# Side-chain substitutions in a minibinder against the bacterial UPF0102 protein C4541_11815

Target sequence: MGLFNRKIGGFGEDIAEAFLKKKGYRILATNFYTPYGELDIIALEDDTLAFIEVKTRRTMKYDVPFASITEQKQKKIVRSALFYLSSCDIAFDEYRFDAVSIMFSRSGQCPNIEIIRNAFEAGEQVIL

Starting binder sequence: EEDFRKSMEELQAIFEEIEEIESEEELREMLEDLEARFEESEEEYEELKERIEELSDEELDDHIERLINFLWLLVALEDVYERLEELEQ

Co-folded model of the target and the binder:
């Protein structure tokens, strides 16, 4: 049970990594661990440093919209991103928090893969 | 491309079969088959993952297709485990 969920999430992250590369992102790190949590993917899109959360879901419905990242998870992502930023040497103009949604159905059709730029902002979570 | 499409058609048939199988013995046999297929693929998957920086756009498309197949194999395994748990009720 838990092993399958971890493997499904891991394959989802690998699909997201390949998909992001296909879309022009330059991957800087995957599965970056911090005292505050894990950052799934850290990448550059042009001069923007993106912290990317991957959500992989199985659905029985065809048109399920992307489920938002919980406020608790957003806070962990922001704190983890600040940890990364404190030690990184990467040149960038701005940073943002993106998501990759991977939804697949029982029908066996290709999953729906979507990049959601600016999935949330750090502004309301000013611990910075 | 053609190999990916055939694989997806096979997996779709497997998903339909899982729901129709009523025998615990048949489900356990399917579980063993799916586990073997997953294990054979896992080493290839890890090698491709290590080479992702070297892949061309076409190779990235093939890699994504293979990852989708691995994901579906894992989902099929989960479905078989769920059916086996239902039969134990």
């Amino acid at each position: 049970m838990g092993l399958f969920n971890r493997k499904i999430g891991g394959f989802g992250e690998d699909i997201a990594e390949a998909f992001l590369k296909k879309k022009g992102y330059r991957i800087l790190a995957t599965n970056f661990y911090t005292p505050y949590g894990e950052l799934d993917i850290i990448a550059l899109e042009d001069d923007t440093l993106a912290f990317i959360e991957v959500k992989t879901r199985r659905t029985m419905k065809y048109d399920v919209p992307f489920a938002s990242i919980t406020e608790q998870k957003q806070k962990k992502i922001v704190r983890s991103a600040l940890f990364y930023l404190s030690s990184c040497d990467i040149a960038f103009d701005e940073y943002r928090f993106d998501a990759v949604s991977i939804m697949f159905s029982r029908s066996g059709q290709c999953p729906n893969i979507e990049i959601i730029r600016n999935a949330f902002e750090a502004g309301e979570q000013v611990i910075l | 491309e053609e190999d990916f499409r055939k694989s997806m058609e096979e997996l779709q048939a497997i998903f339909e079969e899982i729901e129709e199988i009523e025998s615990e013995e048949e489900l356990r046999e399917m579980l063993e088959d799916l586990e073997a297929r997953f294990e054979e693929s896992e080493e290839e998957y890890e090698e491709l993952k290590e080479r992702i920086e070297e892949l061309s756009d076409e190779e990235l498309d093939d890699h994504i297709e293979r990852l989708i197949n691995f994901l579906w194999l894992l989902v099929a395994l989960e479905d078989v485990y769920e059916r086996l748990e239902e039969l134990e009720q």

The site on C4541_11815 had two parts. A target helix presented the nonpolar F4, I8, F11, I15 and A18, bordered by the charged K7, D14, E17, K21 and K22. Beside it, target strands and loops contributed R58 and the stretch from F104 to P111, including R106. The 89-residue binder laid its third helix across both parts, while its second helix followed the target helix and its first met the loop bearing R106.

Each candidate was built on the current lead and compared with it. All structures and effects on binding were computed rather than measured, and may not hold in an experiment.

## E19→R/L71→M/D79→F

In the starting binder, E19 and D79 formed salt bridges with target R106 and R58, respectively, and L71 lay against target I8, I15 and F104. With all three replaced, predicted affinity rose, and this candidate became the current lead. R19 hydrogen-bonded to the backbone of target R106, F79 rested on that arginine, and M71 touched target I8, F11 and F104. Binder E78 also gained contact with target F4 and a salt bridge to R106. Fuller engagement of R106 may have helped, although no substitution could be credited alone.

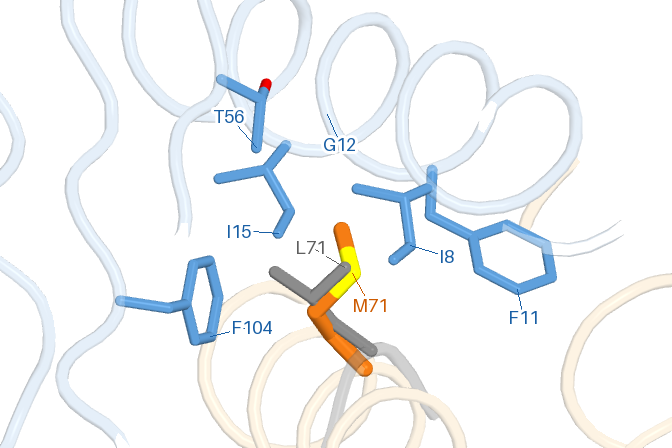
L71→M among target I8, F11, G12, I15, T56 and F104, with the old side chain gray, the new one orange and target residues blue. In every panel, a dashed line is a polar contact in that particular model; the text follows the consensus of the predictions, so the two can differ.

## R19→L/L74→F/F79→Y

Binder R19 and F79 both engaged target R106, while L74, in the third helix, sat among target F4, K7, I8 and F11. The triple substitution underperformed in silico and was dropped. F74 kept the same neighbours, but neither L19 nor Y79 held a steady contact. Looser association with R106 or crowding by the larger F74 could have been responsible.

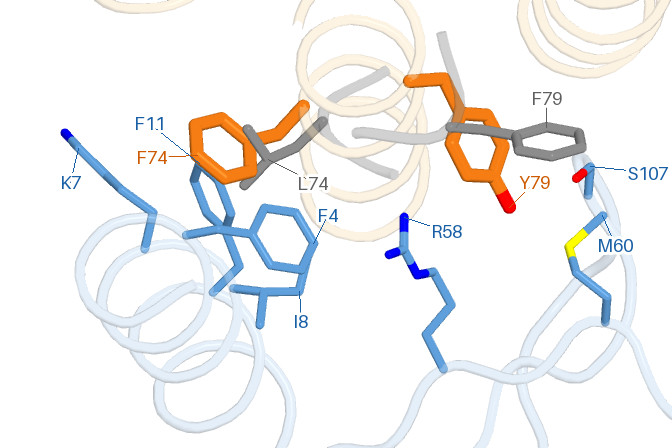
L74→F/F79→Y with target F4, K7, I8, F11, R58, M60 and S107.

## Y81→H

Late in the binder's third helix, Y81 leaned on target F4. Histidine left predicted affinity essentially unchanged and was not kept. It still touched F4, suggesting that a smaller ring sufficed.

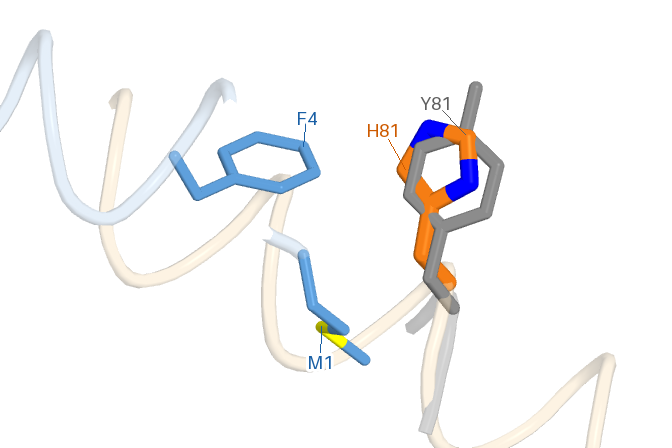
Y81→H beside target M1 and F4.

## K49→R

K49, in the binder's second helix, formed a salt bridge with target D14. The arginine candidate performed on a par with the current lead in silico, so lysine stayed. The bridge persisted, and either positive side chain appeared to serve.

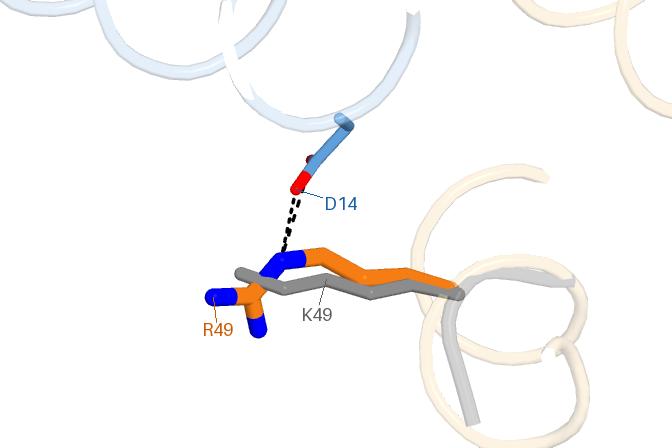
K49→R opposite target D14.

## I52→V

Binder I52 rested against target E17 and A18. Shortening it to valine made little difference to predicted affinity, and the current lead stood. V52 gave up that packing while its backbone hydrogen-bonded to target K21, perhaps an even exchange.

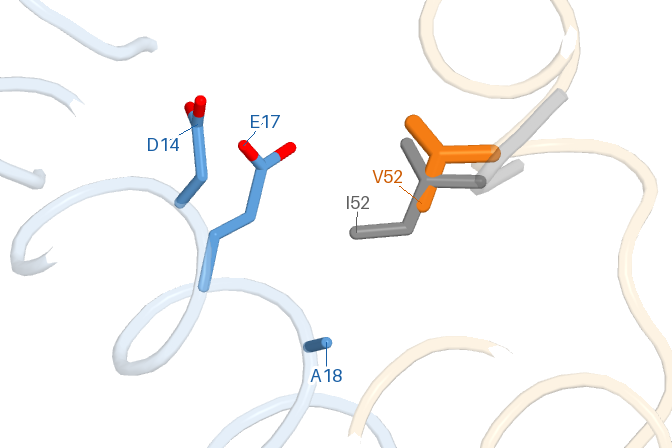
I52→V near target D14, E17 and A18.

## E42→Y/E53→F/E78→L

Three binder glutamates became uncharged residues. E42 had paired with target K7, E53 had sat near the like-charged target E17, and E78 had touched target F4 while bridging R58 and R106. Predicted affinity fell sharply, and the candidate was discarded. No reliable binding arrangement emerged, so new contacts could not be assessed. Removing several salt bridges at once was a plausible cause.

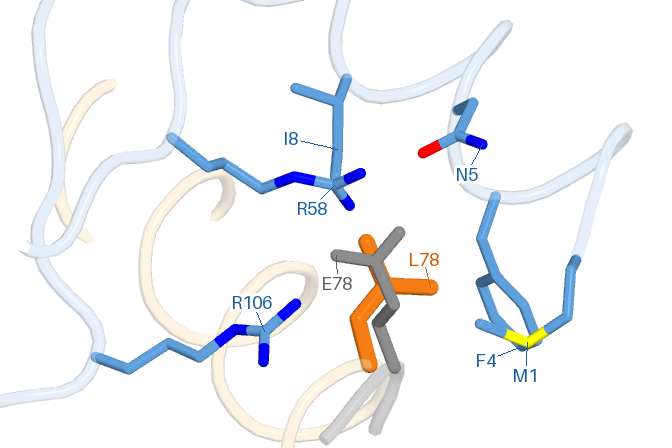
E78→L with target M1, F4, N5, I8, R58 and R106.

## R19→F

From the binder's first helix, R19 donated a hydrogen bond to the backbone of target R106. Phenylalanine roughly matched it in silico and was not adopted. The ring lay against target M60 and R106, and binder F79 gained contacts with target R58 and T59, so packing may have offset the lost bond.

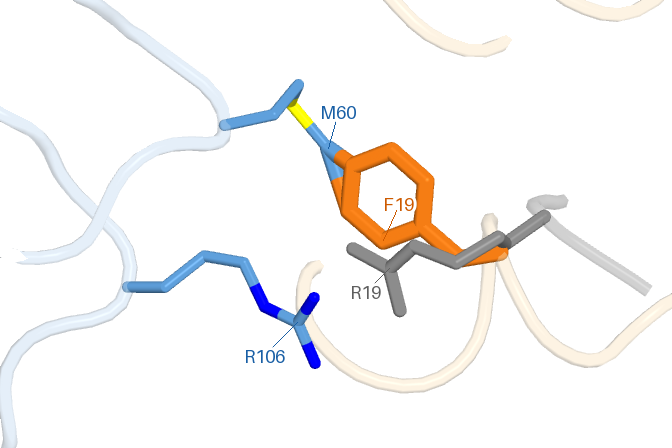
R19→F beside target M60 and R106.

## L67→W

Binder L67, in the third helix, contacted target D14 and I15. With tryptophan there, predicted affinity fell, and leucine was retained. W67 kept both neighbours and also reached target A18, while binder F15 lost contact with target G108. The bulky ring may have disturbed the fit elsewhere despite touching more locally.

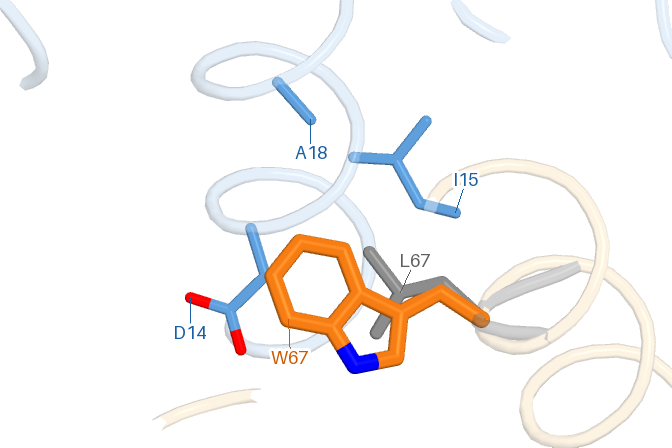
L67→W against target D14, I15 and A18.

## E53→A

Binder E53 placed its negative charge close to target E17. Predicted affinity held steady with alanine, and the current lead was unchanged. The backbones of binder A53 and L55 hydrogen-bonded to target K21. The repulsion had apparently cost little, possibly because water screened it.

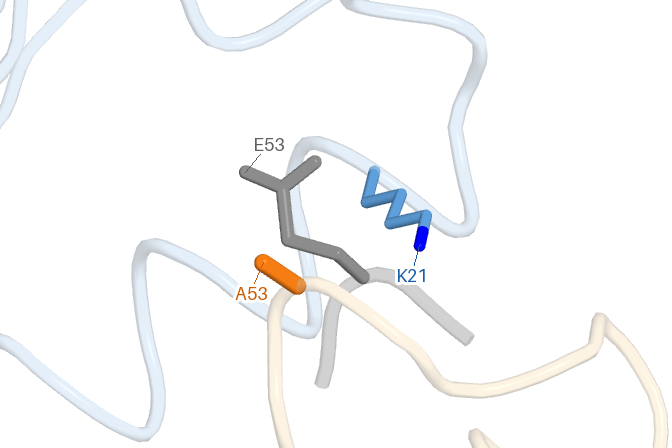
E53→A near target K21.

## E78→H

In the binder's third helix, E78 touched target F4 and formed salt bridges with R58 and R106. The histidine candidate underperformed in silico by a wide margin and was rejected. H78 touched only target M1, and binder F15 and F79 both lost contact with R106. Being mostly neutral, histidine probably could not hold the two arginines in place for the surrounding packing.

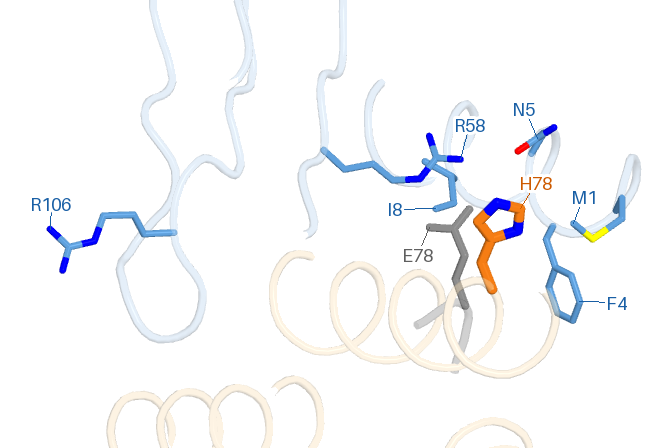
E78→H among target M1, F4, N5, I8, R58 and R106.

## Q12→F/V75→E/F79→L

Binder Q12, V75 and F79 contacted target G108, R58 and R106, respectively. Predicted affinity fell when they were replaced together, so none of the substitutions was kept. F12 touched target S107 and E75 gained a salt bridge to R58, but L79 made no steady contact and binder F15 left the target loop. The new bridge may not have repaid the lost aromatic packing around R106.

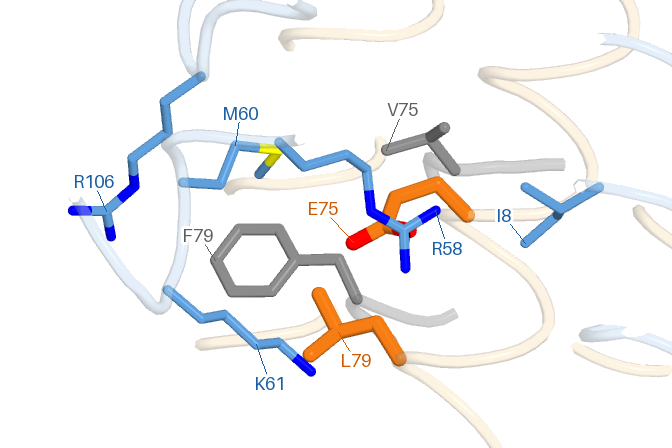
V75→E/F79→L with target I8, R58, M60, K61 and R106.

## E78→Q

Glutamine preserved the approximate shape of binder E78, the partner of target R58 and R106, without its charge. It underperformed the current lead in silico, and glutamate stayed. Q78 still touched target F4 and hydrogen-bonded to R58, but both salt bridges disappeared, as did the contact of binder F79 with R106. This suggested that the charge itself mattered, with the remaining contacts perhaps making the loss smaller than for histidine.

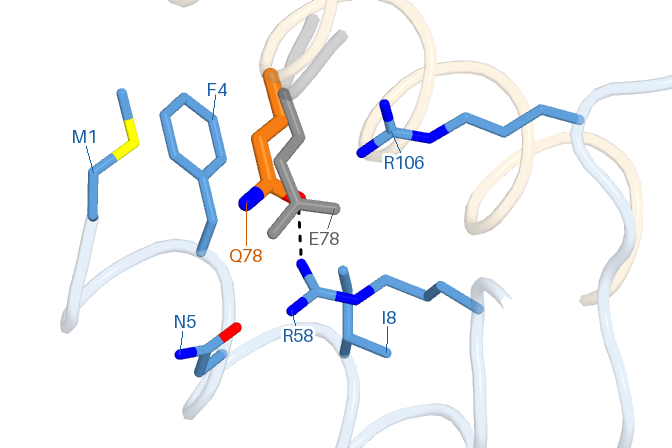
E78→Q among target M1, F4, N5, I8, R58 and R106.

## L55→W

L55 lay in a binder loop with no persistent target contact. Tryptophan had no appreciable effect on predicted affinity and was set aside. It made no steady contact either, presumably lying too far away to use its larger surface.

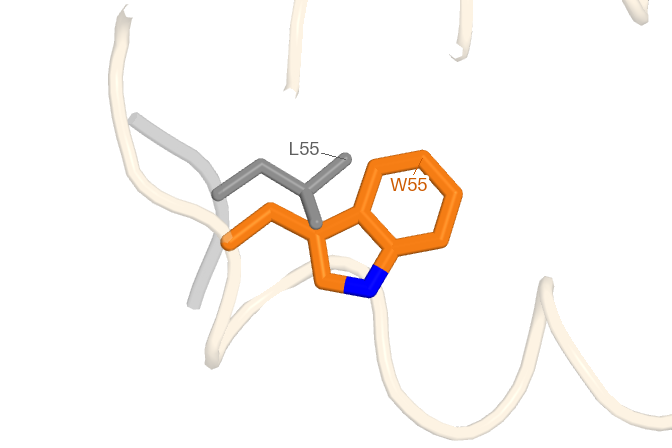
L55→W, with no target residue near enough to be drawn.

## Y45→N/K49→R/E85→M

Binder Y45 lay against target F11 and hydrogen-bonded to D14, which binder K49 also engaged, while E85 only grazed target M1. The combination lowered predicted affinity and was abandoned. N45 scarcely reached F11 and lost D14, R49 kept the salt bridge, and M85 had no stable partner. Since K49→R alone had been neutral, losing the tyrosine was the likeliest cause, though it was not isolated.

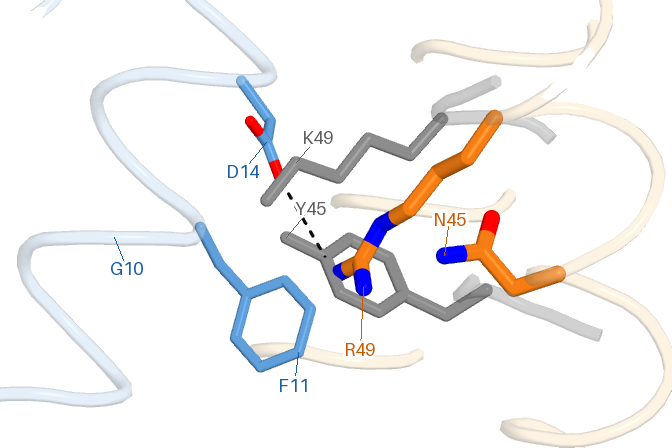
Y45→N/K49→R beside target G10, F11 and D14.

## L60→I/L67→I/L74→A

These third-helix leucines followed the target helix, with L60 on target A18, K21 and K22, L67 on D14 and I15, and L74 on F4, K7, I8 and F11. The candidate underperformed in silico, and all three leucines remained. I67 kept its contacts, but I60 lost A18 and A74 merely brushed F11. A gap left by the small alanine was a reasonable, unproven explanation.

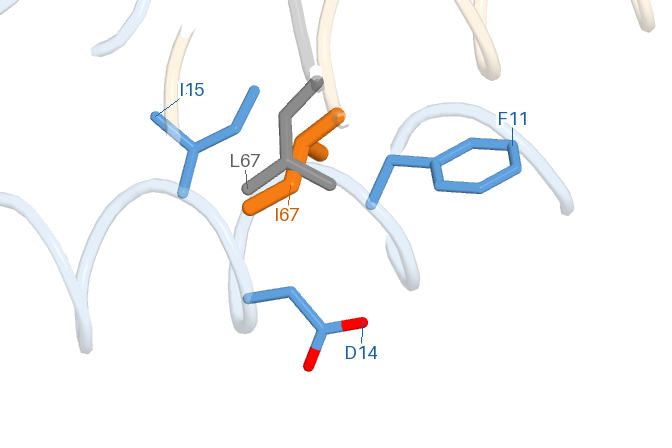
L67→I against target F11, D14 and I15.

## F79→Y

Binder F79, which rested on target R106, was now changed to tyrosine alone. Predicted affinity stayed level, and phenylalanine was kept. Y79 maintained the contact, so the hydroxyl seemed tolerable, and the earlier loss with R19→L/L74→F/F79→Y probably arose from the other substitutions or their combination.

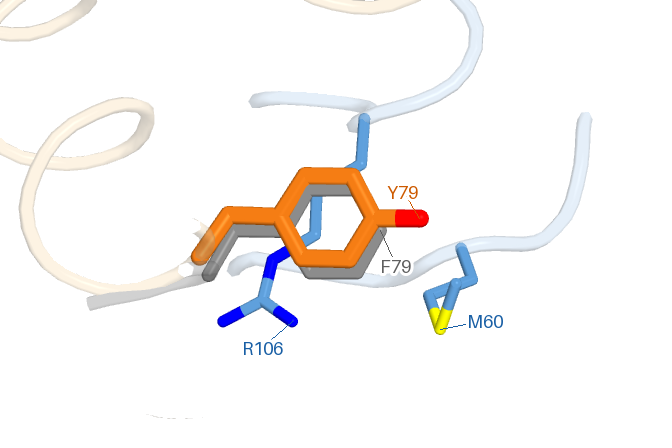
F79→Y beside target M60 and R106.

## F4→I

The binder's own F4 had touched target C110 at the start but had no steady contact in the current lead. Isoleucine performed comparably in silico and was not carried forward. It too stayed clear of the target, consistent with a peripheral position.

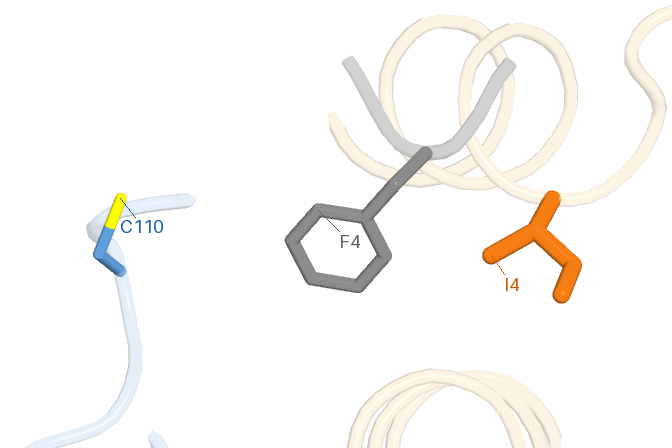
Binder F4→I near target C110.

## F70→M

In the binder's third helix, F70 lay against target F11. The methionine candidate outperformed the current lead in silico and replaced it. M70 still touched F11 and binder I68 gained contact with target F104, although other contacts, including the bridge from binder E42 to target K7, were lost. A flexible side chain may have eased the fit, but the contacts did not clearly explain the gain.

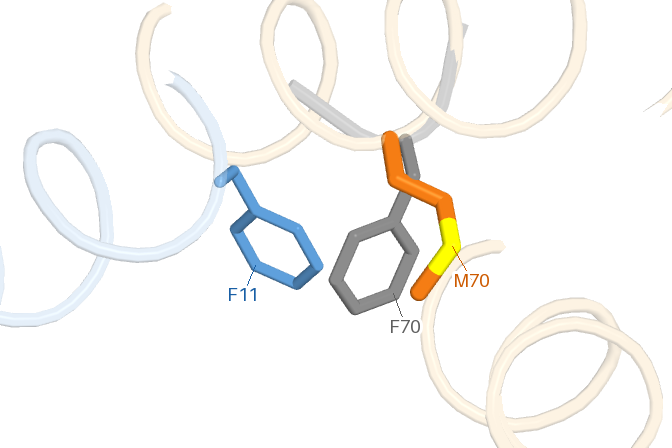
F70→M against target F11.

## L31→F

L31, in the binder's second helix, had no lasting contact with the target. Predicted affinity rose with phenylalanine, and the substitution was kept. F31 reached target F4, and binder M71 gained contact with target I15. The longer aromatic side chain probably extended the nonpolar interface across a distance that leucine could not span.

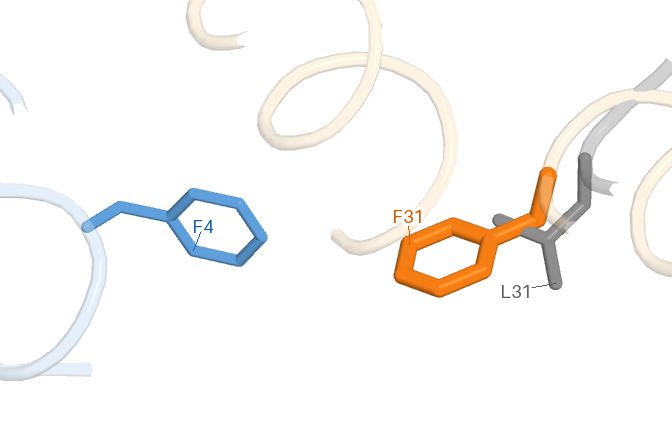
L31→F beside target F4.

## The resulting design and the target's preferences

The best design combined E19→R/L31→F/F70→M/L71→M/D79→F and far outperformed the starting binder in silico.

Final binder sequence: EEDFRKSMEELQAIFEEIREIESEEELREMFEDLEARFEESEEEYEELKERIEELSDEELDDHIERLINMMWLLVALEFVYERLEELEQ

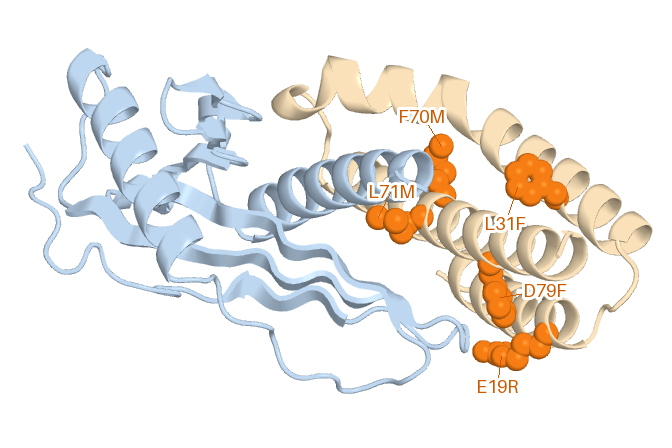
The final complex, with the target pale blue, the binder pale orange and side chains that differ from the start shown as orange spheres.

The predictions most clearly favored glutamate at binder position 78, paired with target R58 and R106. Around R106, they accepted phenylalanine or tyrosine at binder position 79 and arginine or phenylalanine at 19.

Along the target's nonpolar helix face, they favored phenylalanine at binder position 31, methionine at 70 and leucine over tryptophan at 67. Support for binder M71, L74 and Y45 was less direct, coming only from combined substitutions. Either lysine or arginine at 49 served target D14, and binder W72 covered the target's F104 and adjoining loop but was never varied.

The changes to avoid, on these predictions, were neutralizing binder position 78, placing a bulky ring at 67 and, more tentatively, shrinking 45 or 74 or removing the ring at 79. The single substitutions tried at 4, 52, 53, 55 and 81 made little difference.